Shaping a minibinder against a bacterial BrnT family toxin

The binder covers a surface of this BrnT family toxin that runs from the N-terminal loop across a face of beta strands to a neighbouring helix. The patch is rich in phenylalanine and tyrosine, with some charged side chains among them, and the 69-residue minibinder meets it mainly with its second and third helices. All structures and outcomes here are computed, so they describe predicted interface quality without support from experiment.

Target sequence: MNFEGFEWDNGNKEKNLIKHDVTRDEVEEVFYNKVKYRRANNSRYHLFGQTAAGRCLFVVFEFKSTLVRVISARDMTQKERRYYDQK

Starting design: MLEVYAEVIERLSKSKNPRIRKLAKYAYIFLRFTKFLVEAGDYKNAKKVLKVVKMLLDEALKIEDELNQ

This is the structural model for those sequences.
């Protein structure tokens, strides 16, 4: 059985690489490092985080069953970076 | 309290076994998400996510026990 924490299938495993030059490894790294979470709606969440190299990403994800399913991941905008850095 | 989970996760994150380290890494990710859900008042989902933390740690501890035989 898959105890990977993340759900990657043909629908999402290469989407963010093709669209935004963001790898699956980079996406998983941002969940592990400095994070800010926000609820987007009842089923989706936003994550603001950094890769190990310091690349700042904005991620939309769902929690399904026992796994995180990443919907999109891209570099933060300037506004999003300001939100991430405040506190 | 969630602090016990955090202590177990930190110990397991230093394991020489890469599978144990990976399970601890995911448990850490989900524990922080659990804390967010609690702070947001989403106790139903916090409970579901905490079960994943427990499952990951139980698996890591099982592997650790097998290695110590």
């Amino acid at each position: 059985m898959n105890f990977e924490g993340f759900e990657w299938d043909n629908g999402n495993k290469e989407k963010n690489l093709i669209k935004h030059d963001v790898t699956r490894d980079e996406v998983e790294e941002v969940f592990y490092n400095k994070v800010k979470y926000r609820r987007a709606n009842n089923s989706r969440y936003h994550l603001f985080g950094q890769t190990a190299a310091g690349r700042c990403l904005f991620v939309v994800f769902e929690f399904k069953s026992t796994l995180v399913r990443v919907i999109s991941a891209r570099d933060m905008t300037q506004k999003e970076r300001r939100y991430y850095d405040q506190k | 309290m969630l602090e016990v989970y955090a202590e177990v996760i930190e110990r397991l994150s230093k394991s020489k076994n890469p599978r144990i380290r990976k399970l601890a890494k995911y448990a850490y990710i989900f524990l922080r998400f659990t804390k967010f859900l609690v702070e947001a008042g989403d106790y139903k989902n916090a409970k579901k996510v905490l079960k994943v933390v427990k499952m990951l740690l139980d698996e890591a501890l099982k592997i650790e026990d097998e290695l110590n035989q």

Each step makes one or more swaps in the working design, meaning the best one so far.

The first step is L23F+F36L+L37F, and predicted affinity falls sharply. In the starting binder's second helix, Leu23 rests on target Phe3, Phe36 on target Tyr37, Arg38, Arg39 and Tyr45, and Leu37 on that same Tyr45. The variant has no reliable placement, and the blame cannot be divided among the swaps.

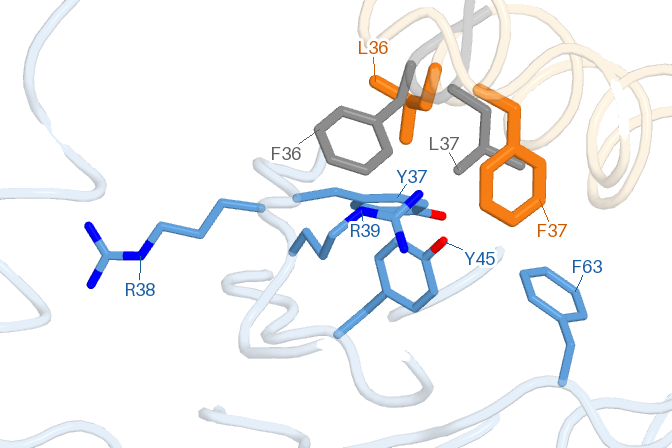
F36L and L37F near target Tyr37, Arg39 and Tyr45, with old side chains gray, new ones orange and target residues blue. These views use one predicted model apiece and draw its polar contacts as dashes; the discussion ignores those that don't recur across predictions.

With K48R, predicted affinity holds about level. The third-helix lysine only grazes target Phe63, while arginine lies against it. The closer contact brings no clear benefit, so lysine stays.

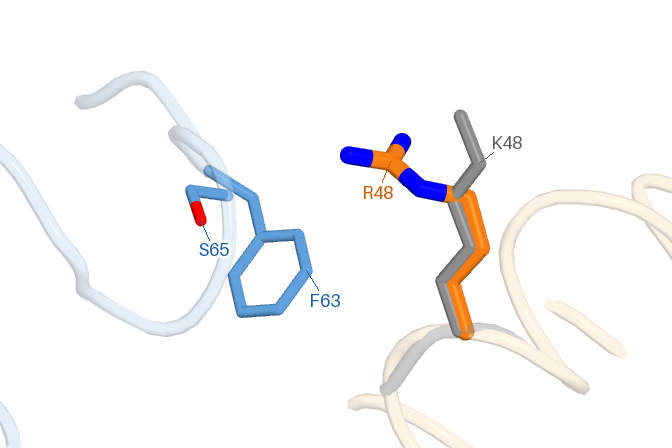
K48R beside target Phe63 and Ser65.

R19Q leaves the modelled interaction much as it was. This second-helix position trades a glancing touch on target Phe3 for one on target Met1, and the swap is not kept.

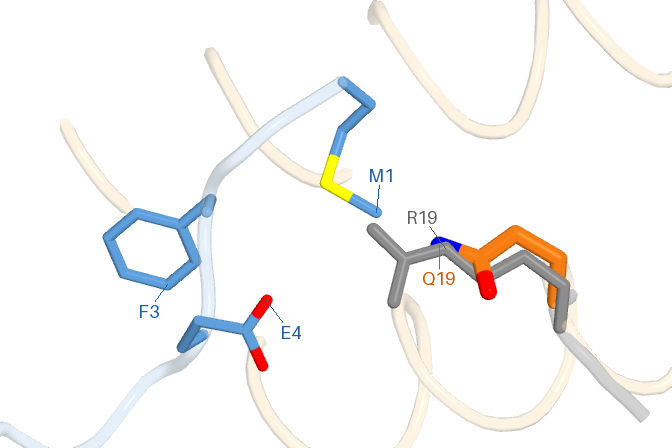
R19Q with target Met1, Phe3 and Glu4.

At the same position, R19K makes no real difference to predicted affinity. Lysine retains the charge but has no lasting target contact, suggesting that this position contributes little. Arginine remains.

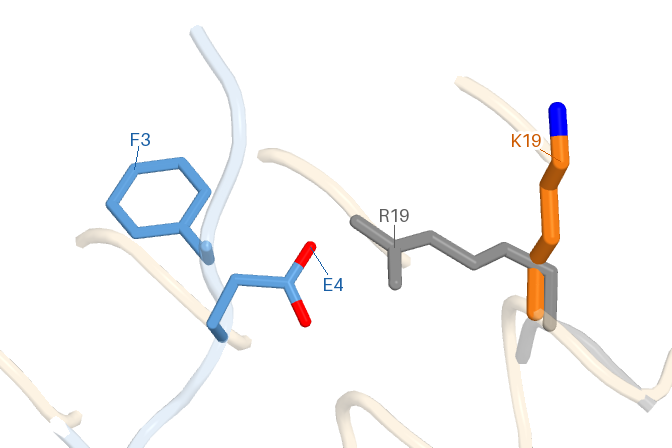
R19K near target Phe3 and Glu4.

Next is R32Y, and the modelled interaction gets much weaker. From the second helix, binder Arg32 hydrogen-bonds to the backbone of target Phe31, Tyr32 and Asn33. The replacement ring lies against target Val35 and Tyr37 without making those bonds, and binder Val52 loses target Phe63. Packing probably cannot replace a flexible, charged donor that reaches backbone oxygens.

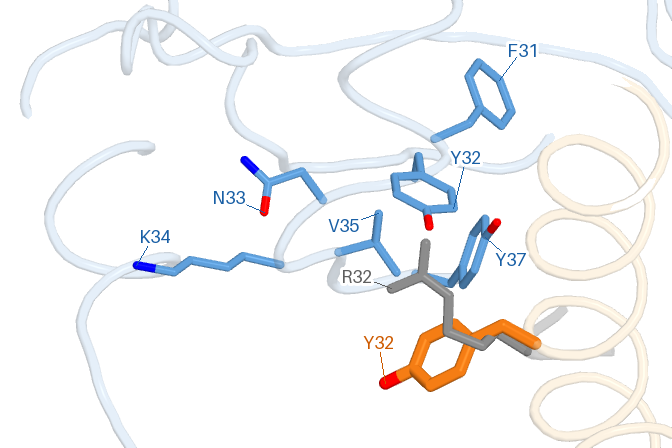
R32Y among target Phe31, Tyr32, Asn33, Val35 and Tyr37.

The F36K variant is expected to be a far weaker binder. It gives up the ring that covers the target strand from Tyr37 to Arg39 along with Tyr45, and no dependable bound arrangement emerges. A narrow, charged lysine is presumably a poor substitute for that broad nonpolar face.

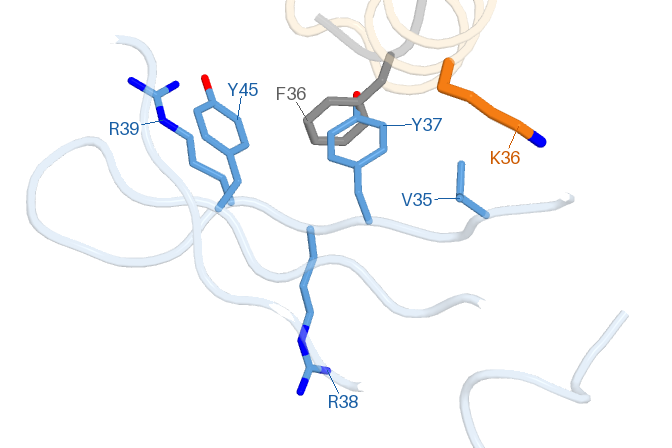
F36K with target Tyr37, Arg38, Arg39 and Tyr45.

After F30S, predicted affinity decreases. Binder Phe30, in the second helix, sits against target Gly5, Phe63 and Val68, whereas serine keeps no steady contact. It is likely too short and polar for this hydrophobic spot.

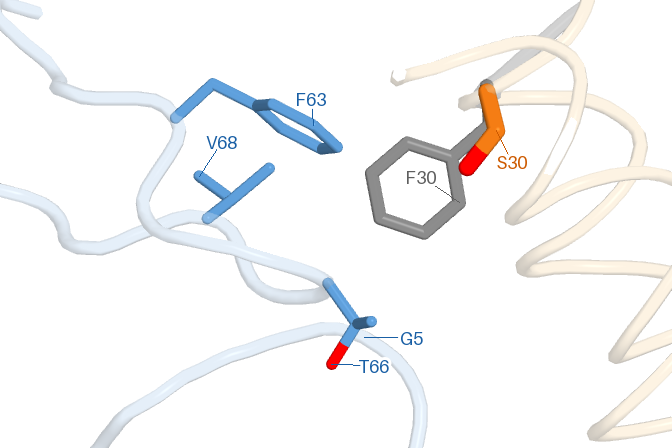
F30S near target Gly5, Phe63 and Val68.

Y26D+F36N+E59D makes the modelled interaction much weaker. Binder Tyr26, in the second helix, lies along target Glu4, Gly5 and Phe6 and hydrogen-bonds to the target's Glu4 backbone and Glu28. Binder Glu59, in the third, leans on target Phe3. The variant cannot be placed with confidence. Losing the rings at 26 and 36 is a plausible cause, though this step isolates neither.

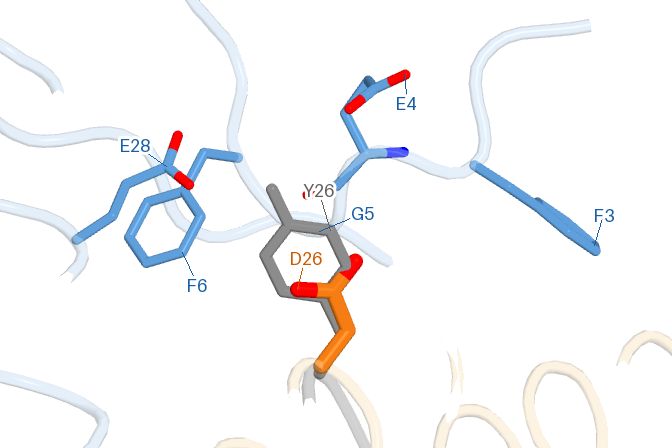
Y26D, with the variant laid onto the earlier design's pose, beside target Glu4, Gly5, Phe6 and Glu28.

With L56Y, predicted affinity rises. The third-helix leucine only brushes target Phe3, but tyrosine packs against target Phe3 and Gly5 and hydrogen-bonds to the backbone of target Gly5 and Thr66. Binder Met55 also gains contact with Thr66. The longer, hydroxyl-tipped side chain seems to suit a site offering both a ring and accessible backbone. L56Y enters the working design.

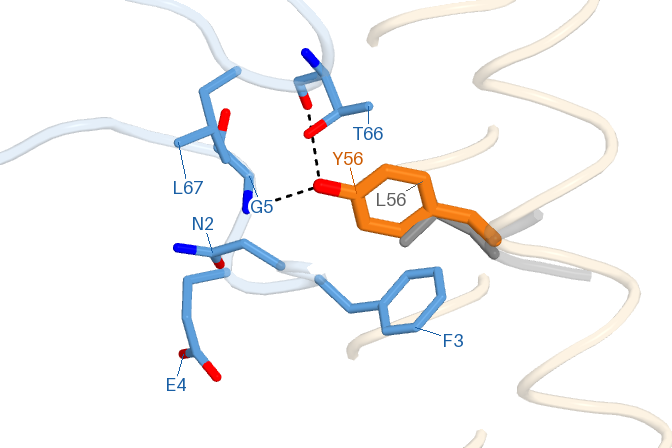
L56Y with target Phe3, Gly5 and Thr66.

Then comes R32K, and the modelled interaction gets stronger. Lysine keeps the backbone hydrogen bonds to target Phe31, Tyr32 and Asn33 and the contact with Val35, while giving up packing against Tyr32. Binder Lys22 also regains a salt bridge to target Glu4 seen in the starting design. The compact ammonium group may fit the backbone oxygens better, although the contacts do not settle this. The swap is carried forward.

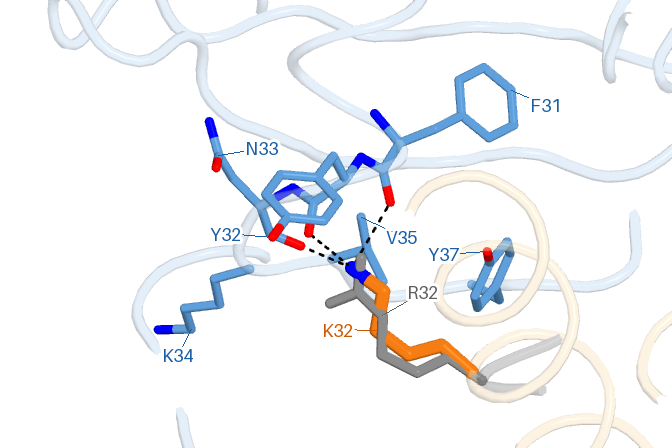
R32K beside target Phe31, Tyr32, Asn33 and Val35.

On making K25E, predicted affinity falls steeply. Binder Lys25, in the second helix, lies against target Tyr32, and glutamate loses that contact. The binder also loses Lys22's salt bridge, Tyr26's hydrogen bond to target Glu28 and Phe30's contact with target Gly5. An aromatic face generally favors a cation over an anion, and repulsion from the target's glutamates may contribute.

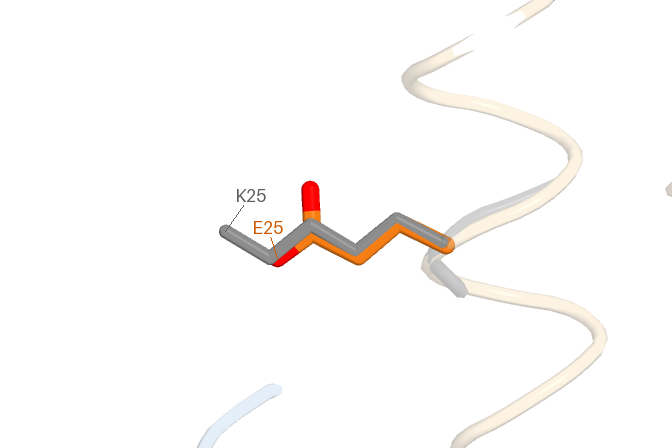
K25E, with the old binder laid onto the new pose and no target residue close enough to draw.

M55E leaves predicted affinity essentially unchanged. Both side chains reach from the third helix to target Met1, so this position appears to tolerate a negative charge. The working design keeps methionine.

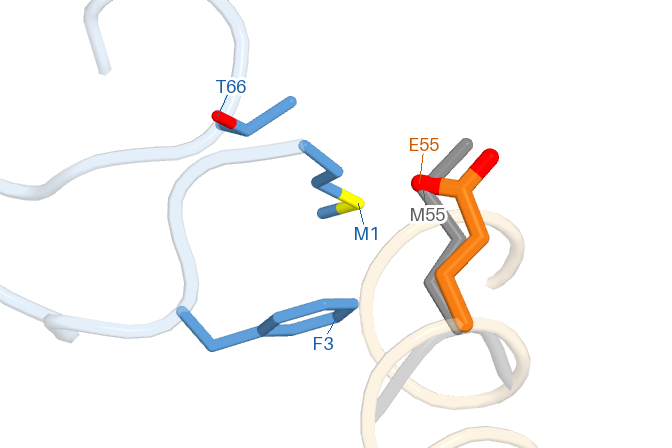
M55E near target Met1, Phe3 and Thr66.

The V49I variant is expected to bind about as well as the working design. Either residue meets target Phe63 from the third helix. Elsewhere, gains such as binder Tyr56's bond to the target Thr66 backbone may offset losses such as binder Lys22's salt bridge. Valine stays.

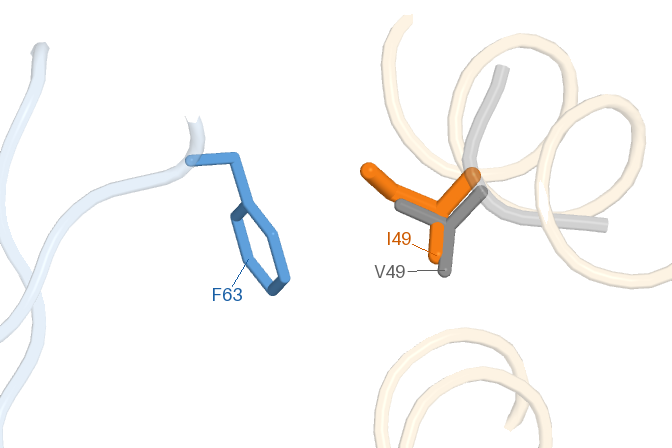
V49I beside target Phe63.

With R19E+Y26I+I29V, the modelled interaction gets weaker. Binder Glu19 has no steady partner, and Ile26 retains only target Gly5, losing the tyrosine's hydrogen bonds. Binder Val29, also in the second helix, still meets target Phe31 and Tyr32 but no longer reaches Phe6. Reduced coverage at 26 and 29 is a reasonable explanation, with the share of each unknown.

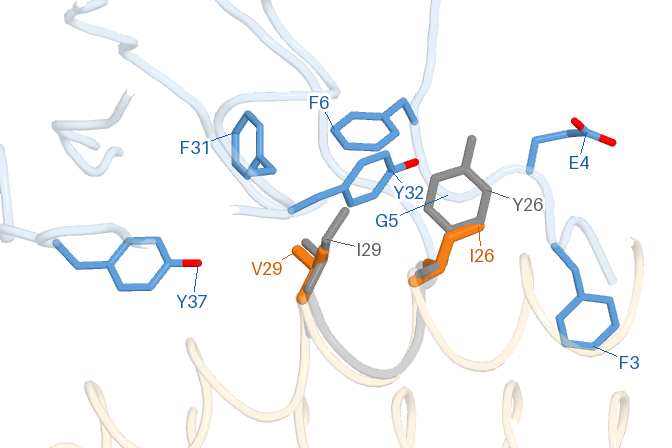
Y26I and I29V with target Gly5, Phe6, Phe31 and Tyr32.

For K32R+D42R+Y56V, predicted affinity decreases greatly. The variant finds no trustworthy pose, so only the old contacts offer clues. The swaps undo the lysine at 32, remove the tyrosine that bonds to target Gly5, and reverse the charge of binder Asp42, a loop residue salt-bridged to target Arg39. Any of these could contribute.

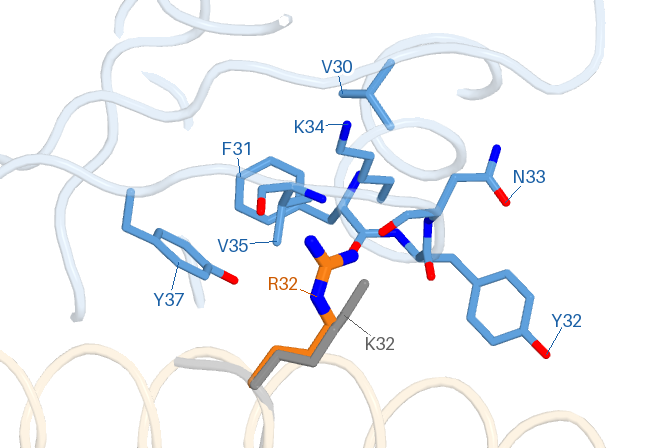
K32R, with the variant laid onto the earlier design's pose, near target Phe31, Tyr32 and Asn33.

For N17D+A40E+M55D, predicted affinity increases. Binder position 17, in a loop, has no steady target contact before or after. Binder Glu40, in the second helix, just reaches target Arg39, which alanine did not, and Asp55 replaces packing against target Met1 with light touches on Met1 and Phe3. Binder Val52 loses target Phe63. These contacts do not explain the gain well, though the added negative charge might help. All three swaps join the working design.

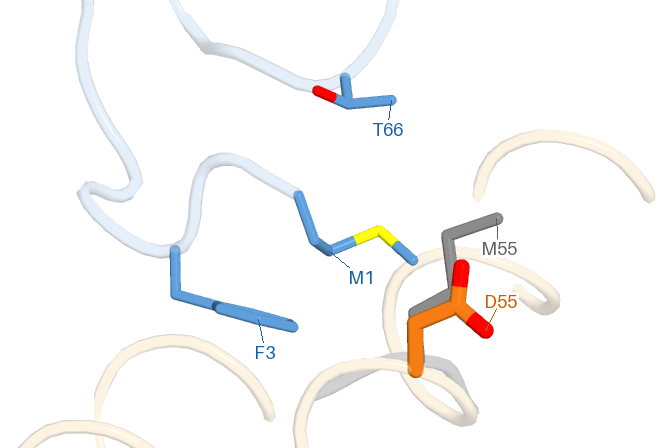
M55D with target Met1, Phe3 and Thr66.

D55F is expected to give a much weaker binder. The new ring settles against target Phe3, which aspartate only skims, but binder Leu23 loses its own contact there. A bulky ring may disturb the existing packing around Phe3, so an added contact need not be a net gain.

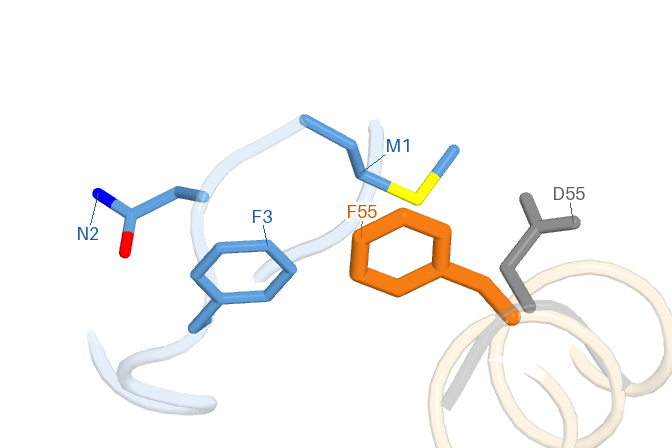
D55F beside target Met1, Asn2 and Phe3.

With I29V+E40G+Y56M, predicted affinity falls. Binder Val29 again misses target Phe6, Gly40 loses the light touch on target Arg39, and Met56 keeps target Phe3 without the hydrogen bond to Gly5. Glycine also tends to destabilize helices, but these effects cannot be separated here.

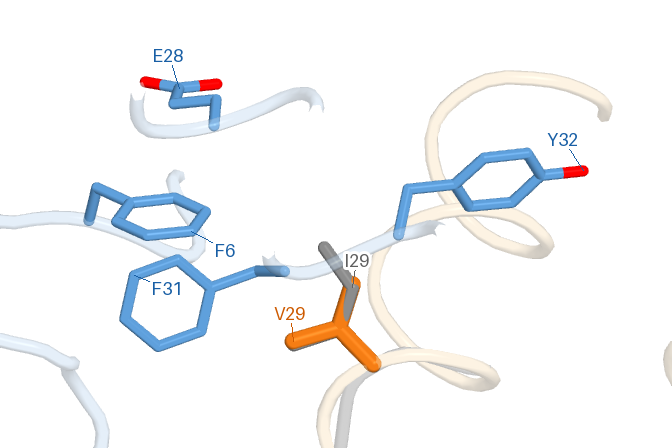
I29V near target Phe6, Phe31 and Tyr32.

The best design overall carries N17D+R32K+A40E+M55D+L56Y. Its interface is confidently modelled, and it is expected to be a far stronger binder than the starting design.

Final sequence: MLEVYAEVIERLSKSKDPRIRKLAKYAYIFLKFTKFLVEEGDYKNAKKVLKVVKDYLDEALKIEDELNQ

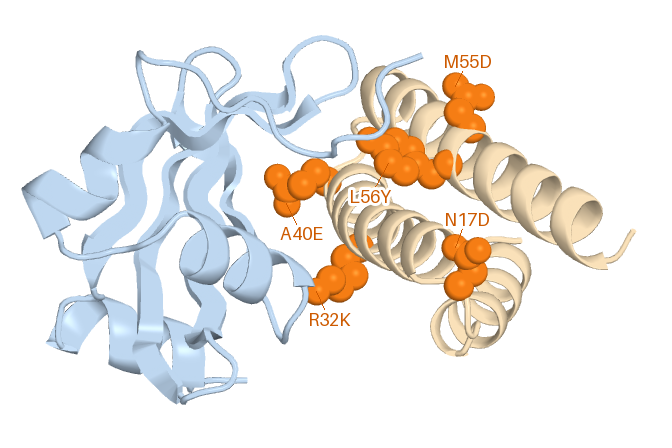
The whole final complex, with the target pale blue, the binder pale orange and side chains that differ from the start as orange spheres.

Against this target, the predictions favor a helix that lays large hydrophobic side chains across the aromatic surface. Single swaps support the binder's Phe30 and Phe36. The case for its Tyr26 and Ile29 rests on combined swaps, and that for its Phe33 only on contacts with target Tyr37, Tyr45, Phe61 and Phe63.

Around that core, they favor donors that reach the target's backbone: lysine at binder position 32, ahead of arginine, and tyrosine at 56. They also favor lysine at 25 against target Tyr32 and, as a group, acidic residues at 17, 40 and 55. Binder Asp42 pairs with target Arg39, though it is never tested alone, while the single swaps at 19, 48 and 49 matter little. The predictions argue against serine at 30, lysine at 36, a negative charge at 25, and an aromatic ring at 32 or 55.